A tryptophan on one of the target's helices lent its broad indole ring to the binding site, with glutamates close by and a second tryptophan on a strand. The target was a LAGLIDADG homing endonuclease domain-containing protein from Nocardiopsis kunsanensis, and the binder was a three-helix miniprotein of 94 residues.

Target sequence: MPPLRTGSQTSCPADTYSYLLGLYLGDGCISQVGDPQKKVWRLRIACDDKWPGLIEECADAIAAIRPDHKVGRAQALGCTMVHGSWKHWPCVFPQHAPGKKHERRIVLESWQQEIVDEHPRRFVRGLMHSDGSRGLNRIRRRDGQGFYEYPRYLFANTSRDIVGLMTTTLDQLENPWKSHAKRQPDVLSQSAISISRKAAVARMDTFVGPEY

Starting binder: MSEDDLTRESYKDAQQLADQARELLRQHLVIAIRSHNPRLRADILAAVDRLDDEFDAADTMREQFAVIKRIFRRLVEFERRYEEDEARRARRAR

Predicted starting complex, target first:
């Protein structure tokens, strides 16, 4: 695996785009707003109300891709919809299409994949901030007397393609993970993975960390 | 050939021009996303807005095609500026 770039030398819109792409794939949608003939699109990302720091990172990411546009926040039940309007959102997120993401194939275009390959930790952070969590896992002690508790990361999405983008990127980072979902042909199957090895969690903590 | 057939053929050609303009403008945005130069990024974003408005305002397919040629010319200019910026970054890193 090539070493991952960090720090100011990788700080450019591509770094932020990799993060925003992760957010978009997880909890984002694009819809047309206003006069249909003006063809203005609104990007919306659903963010959990519990994590104001993640809300601000999302807003900053949208502003970085299209500066000079207002980034809005709208309250919904249990979440804050962070949003921005721009005519070109479908151009920079070509995965936008009618219907739900799990009902269609989700494949990155080559230019997107190149950005993710250059900024894989930012992409994982975006995916984790949207559809992941860091919490405690309980595991039964060998002697049967109680449980060990330790932090772990979970990620789940109904799109097998989106989970595949996460796991491929984790493999690039050499960050071990485990699958928790059976692959069954049904409409509502959800794919889930976890990262629970102590060293792997410690590495995730350097670029994801606890929600805030 | 009936007028209905000509109208359908003209609609297909107009859709192809719109798809081409959209693809070329997307390529501008990719350069803006990848550039480390704030001035180049600002110039690209302004050009995309201007060229998109020009395409939408074009009344005929001939005018739309003329706008597409301008979009392509601007893309070539922005690609050259981007490559020069990246070459300077590479020289400084040596």
């Amino acid at each position: 695996m090539p070493p991952l770039r960090t720090g100011s030398q990788t700080s450019c819109p591509a770094d932020t785009y990799s993060y925003l792409l992760g957010l978009y794939l997880g909890d984002g949608c694009i819809s047309q707003v206003g006069d249909p003939q003006k063809k203005v699109w609104r990007l919306r990302i659903a963010c959990d109300d519990k994590w104001p720091g993640l809300i601000e990172e999302c807003a900053d990411a949208i502003a970085a891709i299209r500066p000079d546009h207002k980034v809005g926040r709208a309250q919904a039940l249990g979440c804050t919809m962070v949003h921005g309007s721009w005519k070109h959102w479908p151009c920079v997120f070509p995965q936008h299409a009618p219907g739900k993401k799990h009902e269609r194939r989700i494949v990155l275009e080559s230019w997107q994949q190149e950005i993710v390959d250059e900024h894989p930790r930012r992409f994982v952070r975006g995916l984790m901030h949207s559809d992941g969590s860091r919490g405690l896992n309980r595991i039964r002690r060998r002697d049967g007397q109680g449980f060990y508790e330790y932090p772990r990361y979970l990620f789940a999405n109904t799109s097998r393609d989106i989970v595949g983008l996460m796991t491929t990127t984790l493999d690039q980072l050499e960050n071990p993970w485990k699958s928790h979902a059976k692959r069954q042909p049904d409409v509502l199957s959800q794919s889930a993975i976890s990262i629970s090895r102590k060293a792997a969690v410690a590495r995730m903590d350097t670029f994801v960390g606890p929600e805030y | 050939m009936s007028e209905d057939d000509l109208t359908r053929e003209s609609y297909k050609d107009a859709q192809q021009l719109a798809d081409q303009a959209r693809e070329l403008l997307r390529q501008h945005l990719v350069i803006a996303i990848r550039s480390h130069n704030p001035r180049l990024r600002a110039d690209i974003l302004a050009a995309v807005d201007r060229l998109d408005d020009e395409f939408d305002a074009a009344d005929t397919m001939r005018e739309q095609f003329a706008v597409i040629k301008r979009i392509f010319r601007r893309l070539v200019e922005f690609e050259r500026r981007y490559e020069e910026d990246e070459a300077r970054r590479a020289r400084r890193a040596r």

Every structure and binding outcome described here was computed rather than measured.

At the start, the binder's first helix laid L29, V30 and I33 across a surface that included target W86, V92 and W111. Its second helix brought aspartates against target R66 and K87. Each variant was made from, and compared with, the best design so far, called the template.

For E to A at position 83, the predicted binding verdict was neutral. This position lay on the binder's third helix, where neither glutamate nor alanine kept any lasting contact with the target. The template was unchanged.

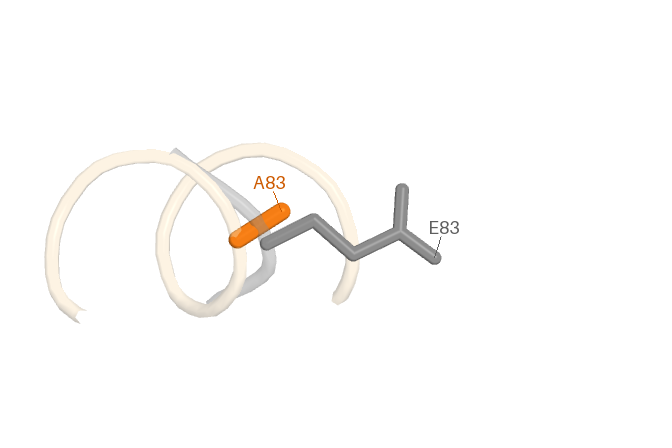
E to A at position 83 is shown with the old side chain gray and the new one orange; target residues, blue in close-ups, are here too distant to be drawn. Only one of the repeated predictions is pictured each time, with dashes for its possible hydrogen bonds; the text follows the consensus of the predictions, so the two can differ.

With V to K at position 30, the binder was predicted to bind more weakly than the template. Both side chains rested against target W111 from the first helix. Elsewhere, binder R41 gained a hydrogen bond to the backbone of target S11, while binder L29 lost contact with target V92. A flexible, charged lysine probably suited this spot less well than a compact hydrophobic group, and V30 was retained.

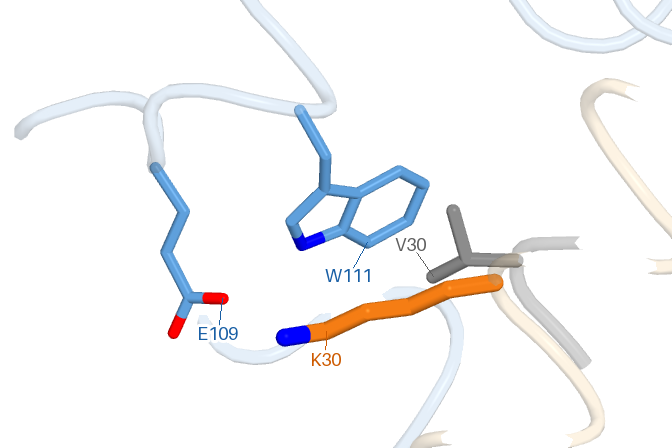
V to K at position 30 is shown with target E109 and W111.

The variant with I to V at position 33 had a far looser predicted grip on the target. I33, on the first helix, had made a backbone-to-backbone hydrogen bond with target A14 and nestled among A14, Y17, V92 and W111. With valine, no reliable binding arrangement emerged. Valine is only one carbon smaller, which suggested that this hydrophobic patch needed the longer reach. The mutation was dropped.

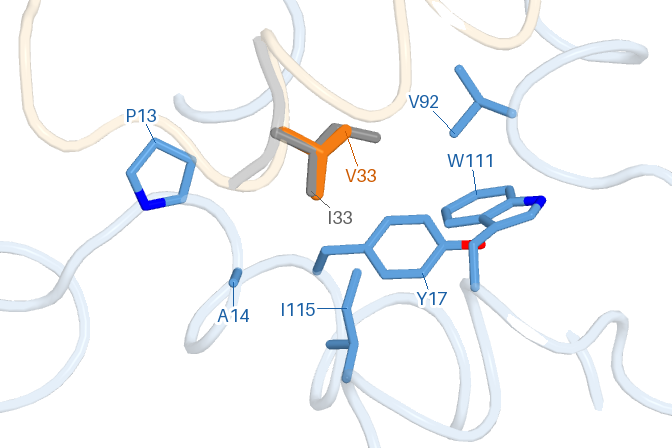
I to V at position 33 is shown with target A14, Y17, V92 and W111.

Following D to S at position 52, the target was expected to be bound better than by the template. The aspartate, on the second helix, had formed a salt bridge with target K87 and leaned on H88, whereas serine hydrogen-bonded to K87. Binder D53 and D56 already paired with that lysine, so a small neutral group may have eased the crowding of negative charge while preserving a polar contact. This variant became the template.

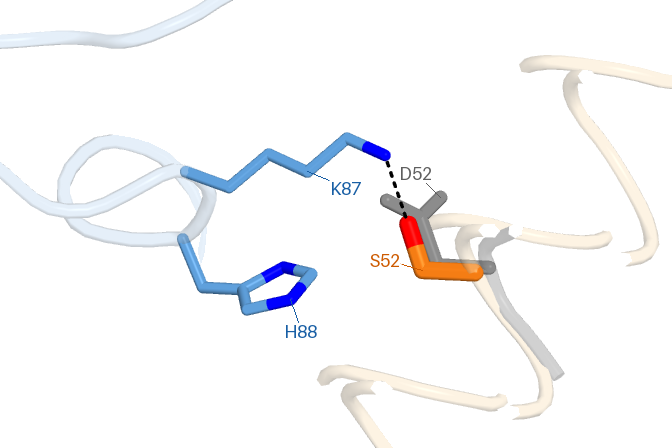
D to S at position 52 is shown with target K87 and H88.

For L to Y at position 25, the computed verdict on binding was favorable. Leucine had made no persistent contact from this first-helix position, but tyrosine reached target H88, plausibly because its longer, flat side chain fitted against the imidazole ring. Binder L45 also gained packing against target R66 and W86, and binder D49 a hydrogen bond to W86, although binder L29 lost target V92. Y25 joined S52 in the template.

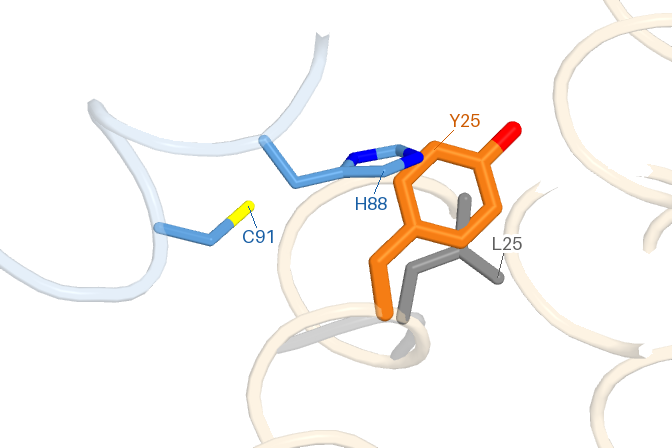
L to Y at position 25 is shown with target H88 and C91.

When V to R at position 48 was evaluated, predicted binding was far weaker than the template's. Valine had sat against target H88 from the second helix, and the arginine variant could not be placed on the target with confidence. A long cation was probably hard to accommodate there, especially near target K87. V48 stayed.

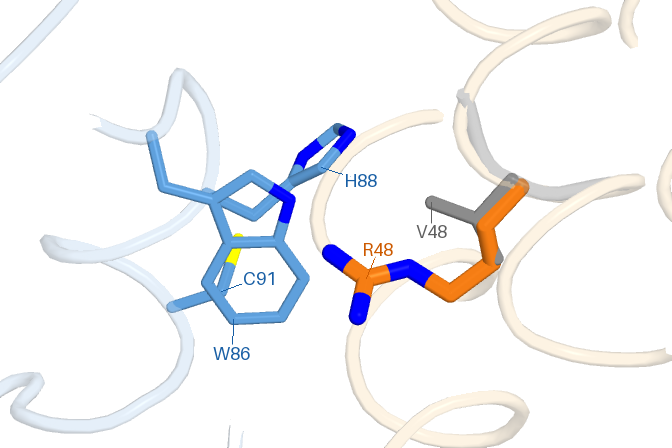
V to R at position 48 is shown with target W86, H88 and C91.

With R to F at position 34, the modelled grip was no tighter or looser than before. Arginine, at the end of the first helix, had formed salt bridges with target E114 and E118 and touched I115. Phenylalanine gave up the charge pairing and lay against E114 and I115. Either this packing compensated or the salt bridges had contributed little. The template kept R34.

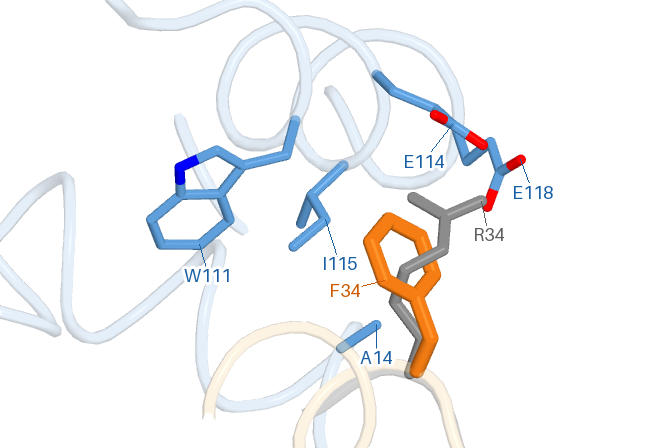
R to F at position 34 is shown with target E114, I115 and E118.

Following R to I at position 34, the target was predicted to be bound about as well as by the template. Isoleucine preserved only the contact with target I115, so neither a charge nor an aromatic ring seemed necessary. Salt bridges exposed to water often add little, because water already stabilizes the separated charges. The mutation was not carried forward.

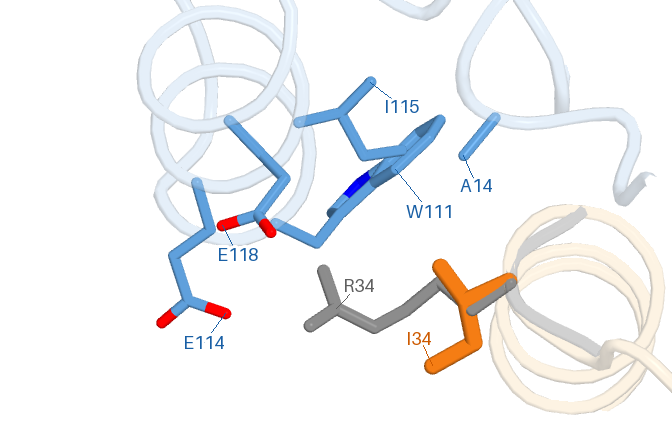
R to I at position 34 is shown with target E114, I115 and E118.

For L to E at position 29 together with R to Q at position 92, the predicted binding verdict was strongly unfavorable. Binder L29 had contacted target W86 and H88, whereas glutamate lay against W86 and V92. Binder I33 gained target V92, but binder L45 and D49 lost their contacts with W86. Binder position 92, on the third helix, had no stable contact in either form. The cost of burying a carboxylate among hydrophobic groups was the likelier explanation, although neither mutation was tested alone. Both were discarded.

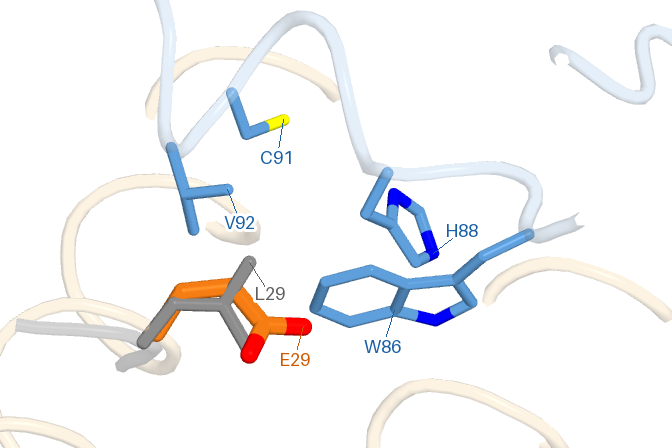
L to E at position 29 is shown with target W86, H88, C91 and V92.

The binder carrying D to N at position 53 was computed to bind about as strongly as the template. The salt bridge from this second-helix position to target K87 dwindled to a glancing contact. Binder L29 regained target V92, while binder L45 lost target R66 and binder D49 its hydrogen bond to target W86. The charge at position 53 appeared dispensable, but removing it brought no advantage, and D53 remained.

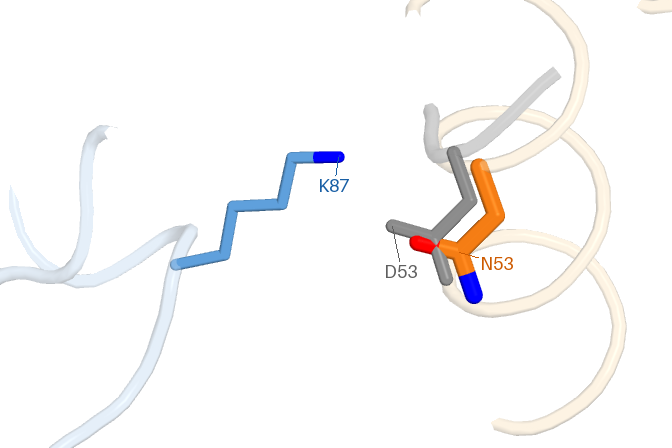
D to N at position 53 is shown with target K87.

The variant with R to Y at position 22 had much the same predicted grip as before. Arginine, on the first helix, had only grazed target C91. Tyrosine settled against target P90 and C91 and hydrogen-bonded to the backbone of P90. The contacts did not explain why this fuller engagement yielded nothing, and the template stood.

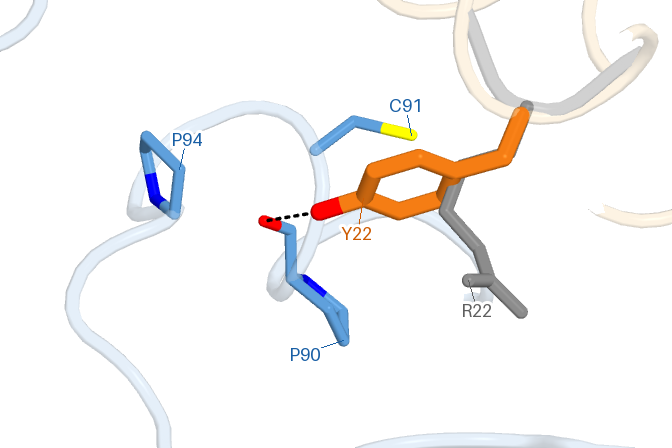
R to Y at position 22 is shown with target P90, C91 and P94.

Following R to Y at position 34, the target was expected to be held about as well as by the template. Tyrosine exchanged the salt bridges to target E114 and E118 for packing against A14, while still touching I115. Every residue tried here reached I115, which may account for the position's tolerance. R34 again stayed.

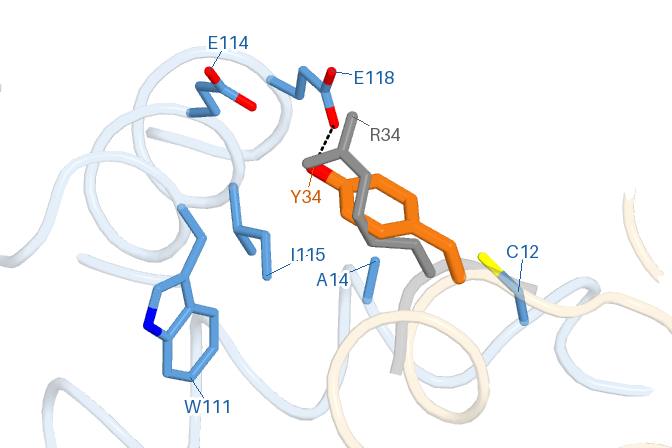
R to Y at position 34 is shown with target A14, E114, I115 and E118.

For S to F at position 35 combined with D to Q at position 53, the computed binding verdict was strongly unfavorable. Position 35, in the loop after the binder's first helix, merely brushed target P13 with either residue. Glutamine at 53 lost the salt bridge to target K87, and binder R26 lost its own to target E109. Since asparagine had been tolerated at 53, loss of that charge alone seemed an insufficient explanation. Either the bulky ring in the loop or the longer amide could have been responsible, and neither was kept.

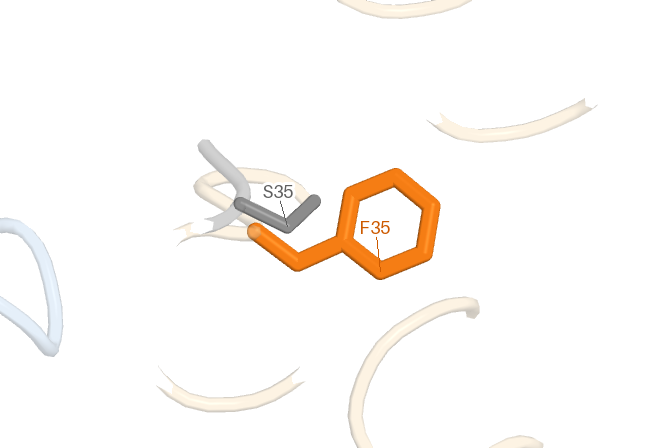
S to F at position 35 is shown, with no target residue near enough to be drawn.

With S to T at position 35, the binder was predicted to bind more weakly than the template. Threonine, like serine, scarcely reached target P13, and binder L45 lost contact with target R66. The local contacts offered no explanation, though a branched side chain may have altered the loop's preferred shape. S35 was retained.

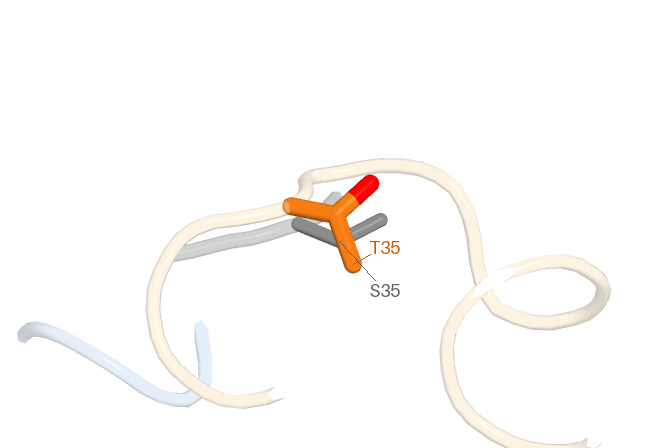
S to T at position 35 is shown, with no target residue near enough to be drawn.

The variant with D to T at position 49 had a modelled grip neither tighter nor looser than before. From the second helix, aspartate had made a salt bridge with target R66 and a hydrogen bond to W86, whereas threonine only skimmed R66. Binder L29 and I33 gained target V92, while I33 lost target W111 and binder L45 lost target R66. The gains may have offset the losses, and the template kept D49.

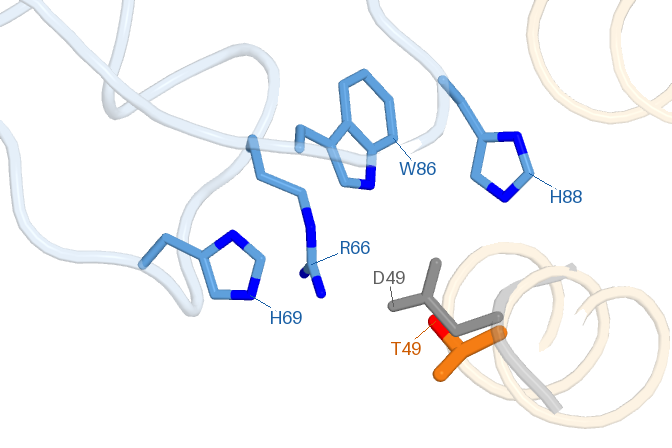
D to T at position 49 is shown with target R66, H69, W86 and H88.

Following L to Y at position 29 and I to V at position 33, the target was predicted to be bound far worse than by the template. Tyrosine kept contact with target W86, lost H88, and reached I65 and V92. Valine preserved the backbone hydrogen bond to target A14 but lost the packing against A14, Y17 and W111. Valine alone had fared very poorly in an earlier template and could have sufficed here, so the tyrosine's own effect remained unknown. Both mutations were dropped.

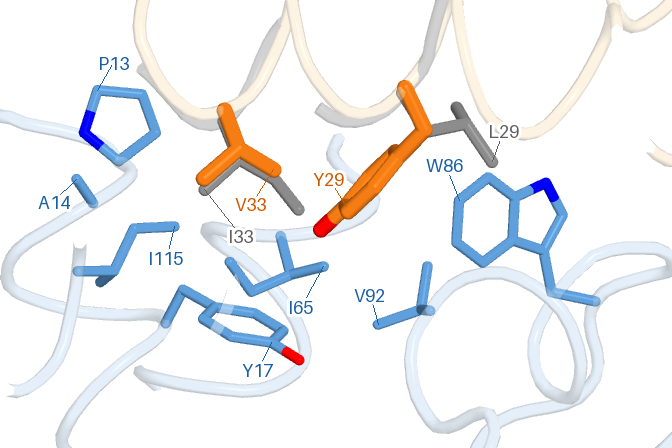
L to Y at position 29 and I to V at position 33 are shown with target A14, Y17, I65, W86 and V92.

When R to Q at position 26 and I to L at position 33 were evaluated together, predicted binding was stronger than the template's. On the first helix, glutamine replaced the salt bridge to target E109 with a hydrogen bond, made another to the backbone of C91, and rested on W111. Leucine kept the backbone hydrogen bond to target A14 and the contacts with Y17 and W111, while trading packing against A14 for I65. Binder H36 also gained contact with target S11, and binder D56 with target K39. The amide's hydrogen bonding and leucine's different branching may each have improved the fit, but their effects were not separated. Both entered the template.

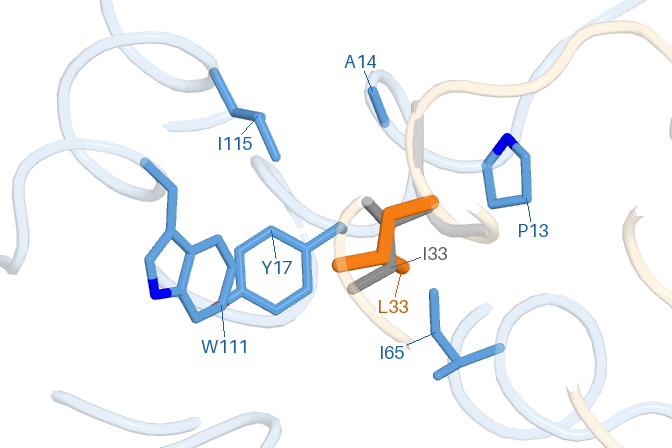
I to L at position 33 is shown with target A14, Y17, I65 and W111.

With P to A at position 38, the predicted grip was essentially unchanged. Proline, early in the binder's second helix, had lain against target Q9, and alanine made no lasting contact. That interaction with a target loop apparently contributed little, and the template was left as it was.

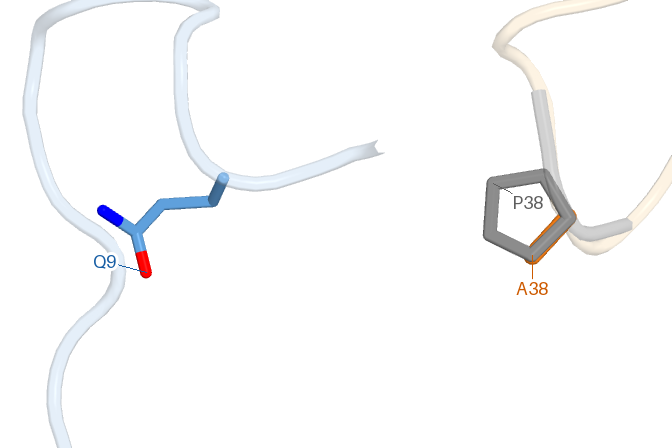
P to A at position 38 is shown with target Q9.

The best design overall therefore combined L to Y at position 25, R to Q at position 26, I to L at position 33 and D to S at position 52. It was predicted to bind far better than the starting design, and its interface was modelled with confidence.

Final binder: MSEDDLTRESYKDAQQLADQARELYQQHLVIALRSHNPRLRADILAAVDRLSDEFDAADTMREQFAVIKRIFRRLVEFERRYEEDEARRARRAR

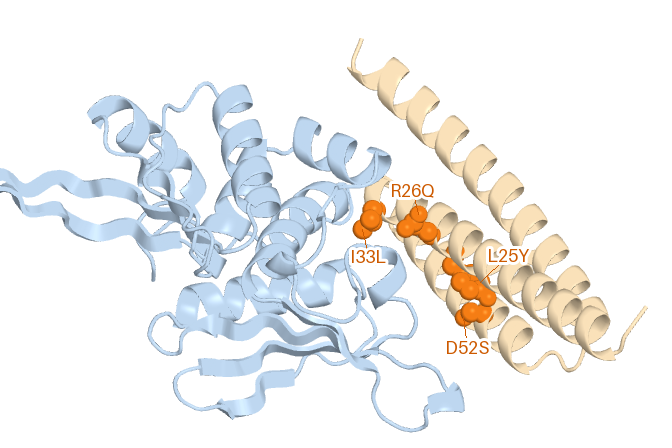
The whole final complex is shown with the target pale blue, the binder pale orange and the side chains that differ from the start as orange spheres.

Against this target, the predictions favored a hydrophobic center with polar contacts around it. On the binder's first helix, that meant tyrosine at 25 against target H88, leucine at 29 against W86 and H88, and valine at 30 against W111. Binder position 33 called for an aliphatic side chain larger than valine to reach target Y17 and W111, with its backbone hydrogen-bonded to A14. The best combination paired leucine there with glutamine at 26, which bonded to target C91 and E109. On the second helix, the favored design placed hydrophobic L45 and V48 against target W86 and H88, respectively, and a small polar serine at 52 beside target K87 and H88. Binder D49, D53 and D56 met the target's basic R66, K87 and K39, although the charge at 49 or 53 could be given up singly.

The predictions disfavored lysine at binder position 30, arginine at 48, valine at 33 and threonine at 35. Glutamate at 29 and phenylalanine at 35 were also suspect, though tested only alongside other mutations. Binder positions 22, 34, 38 and 83 tolerated the replacements tried without benefiting from them. Overall, predicted binding appeared to depend more on well-fitted, uncharged side chains at the center than on preserving every surrounding salt bridge.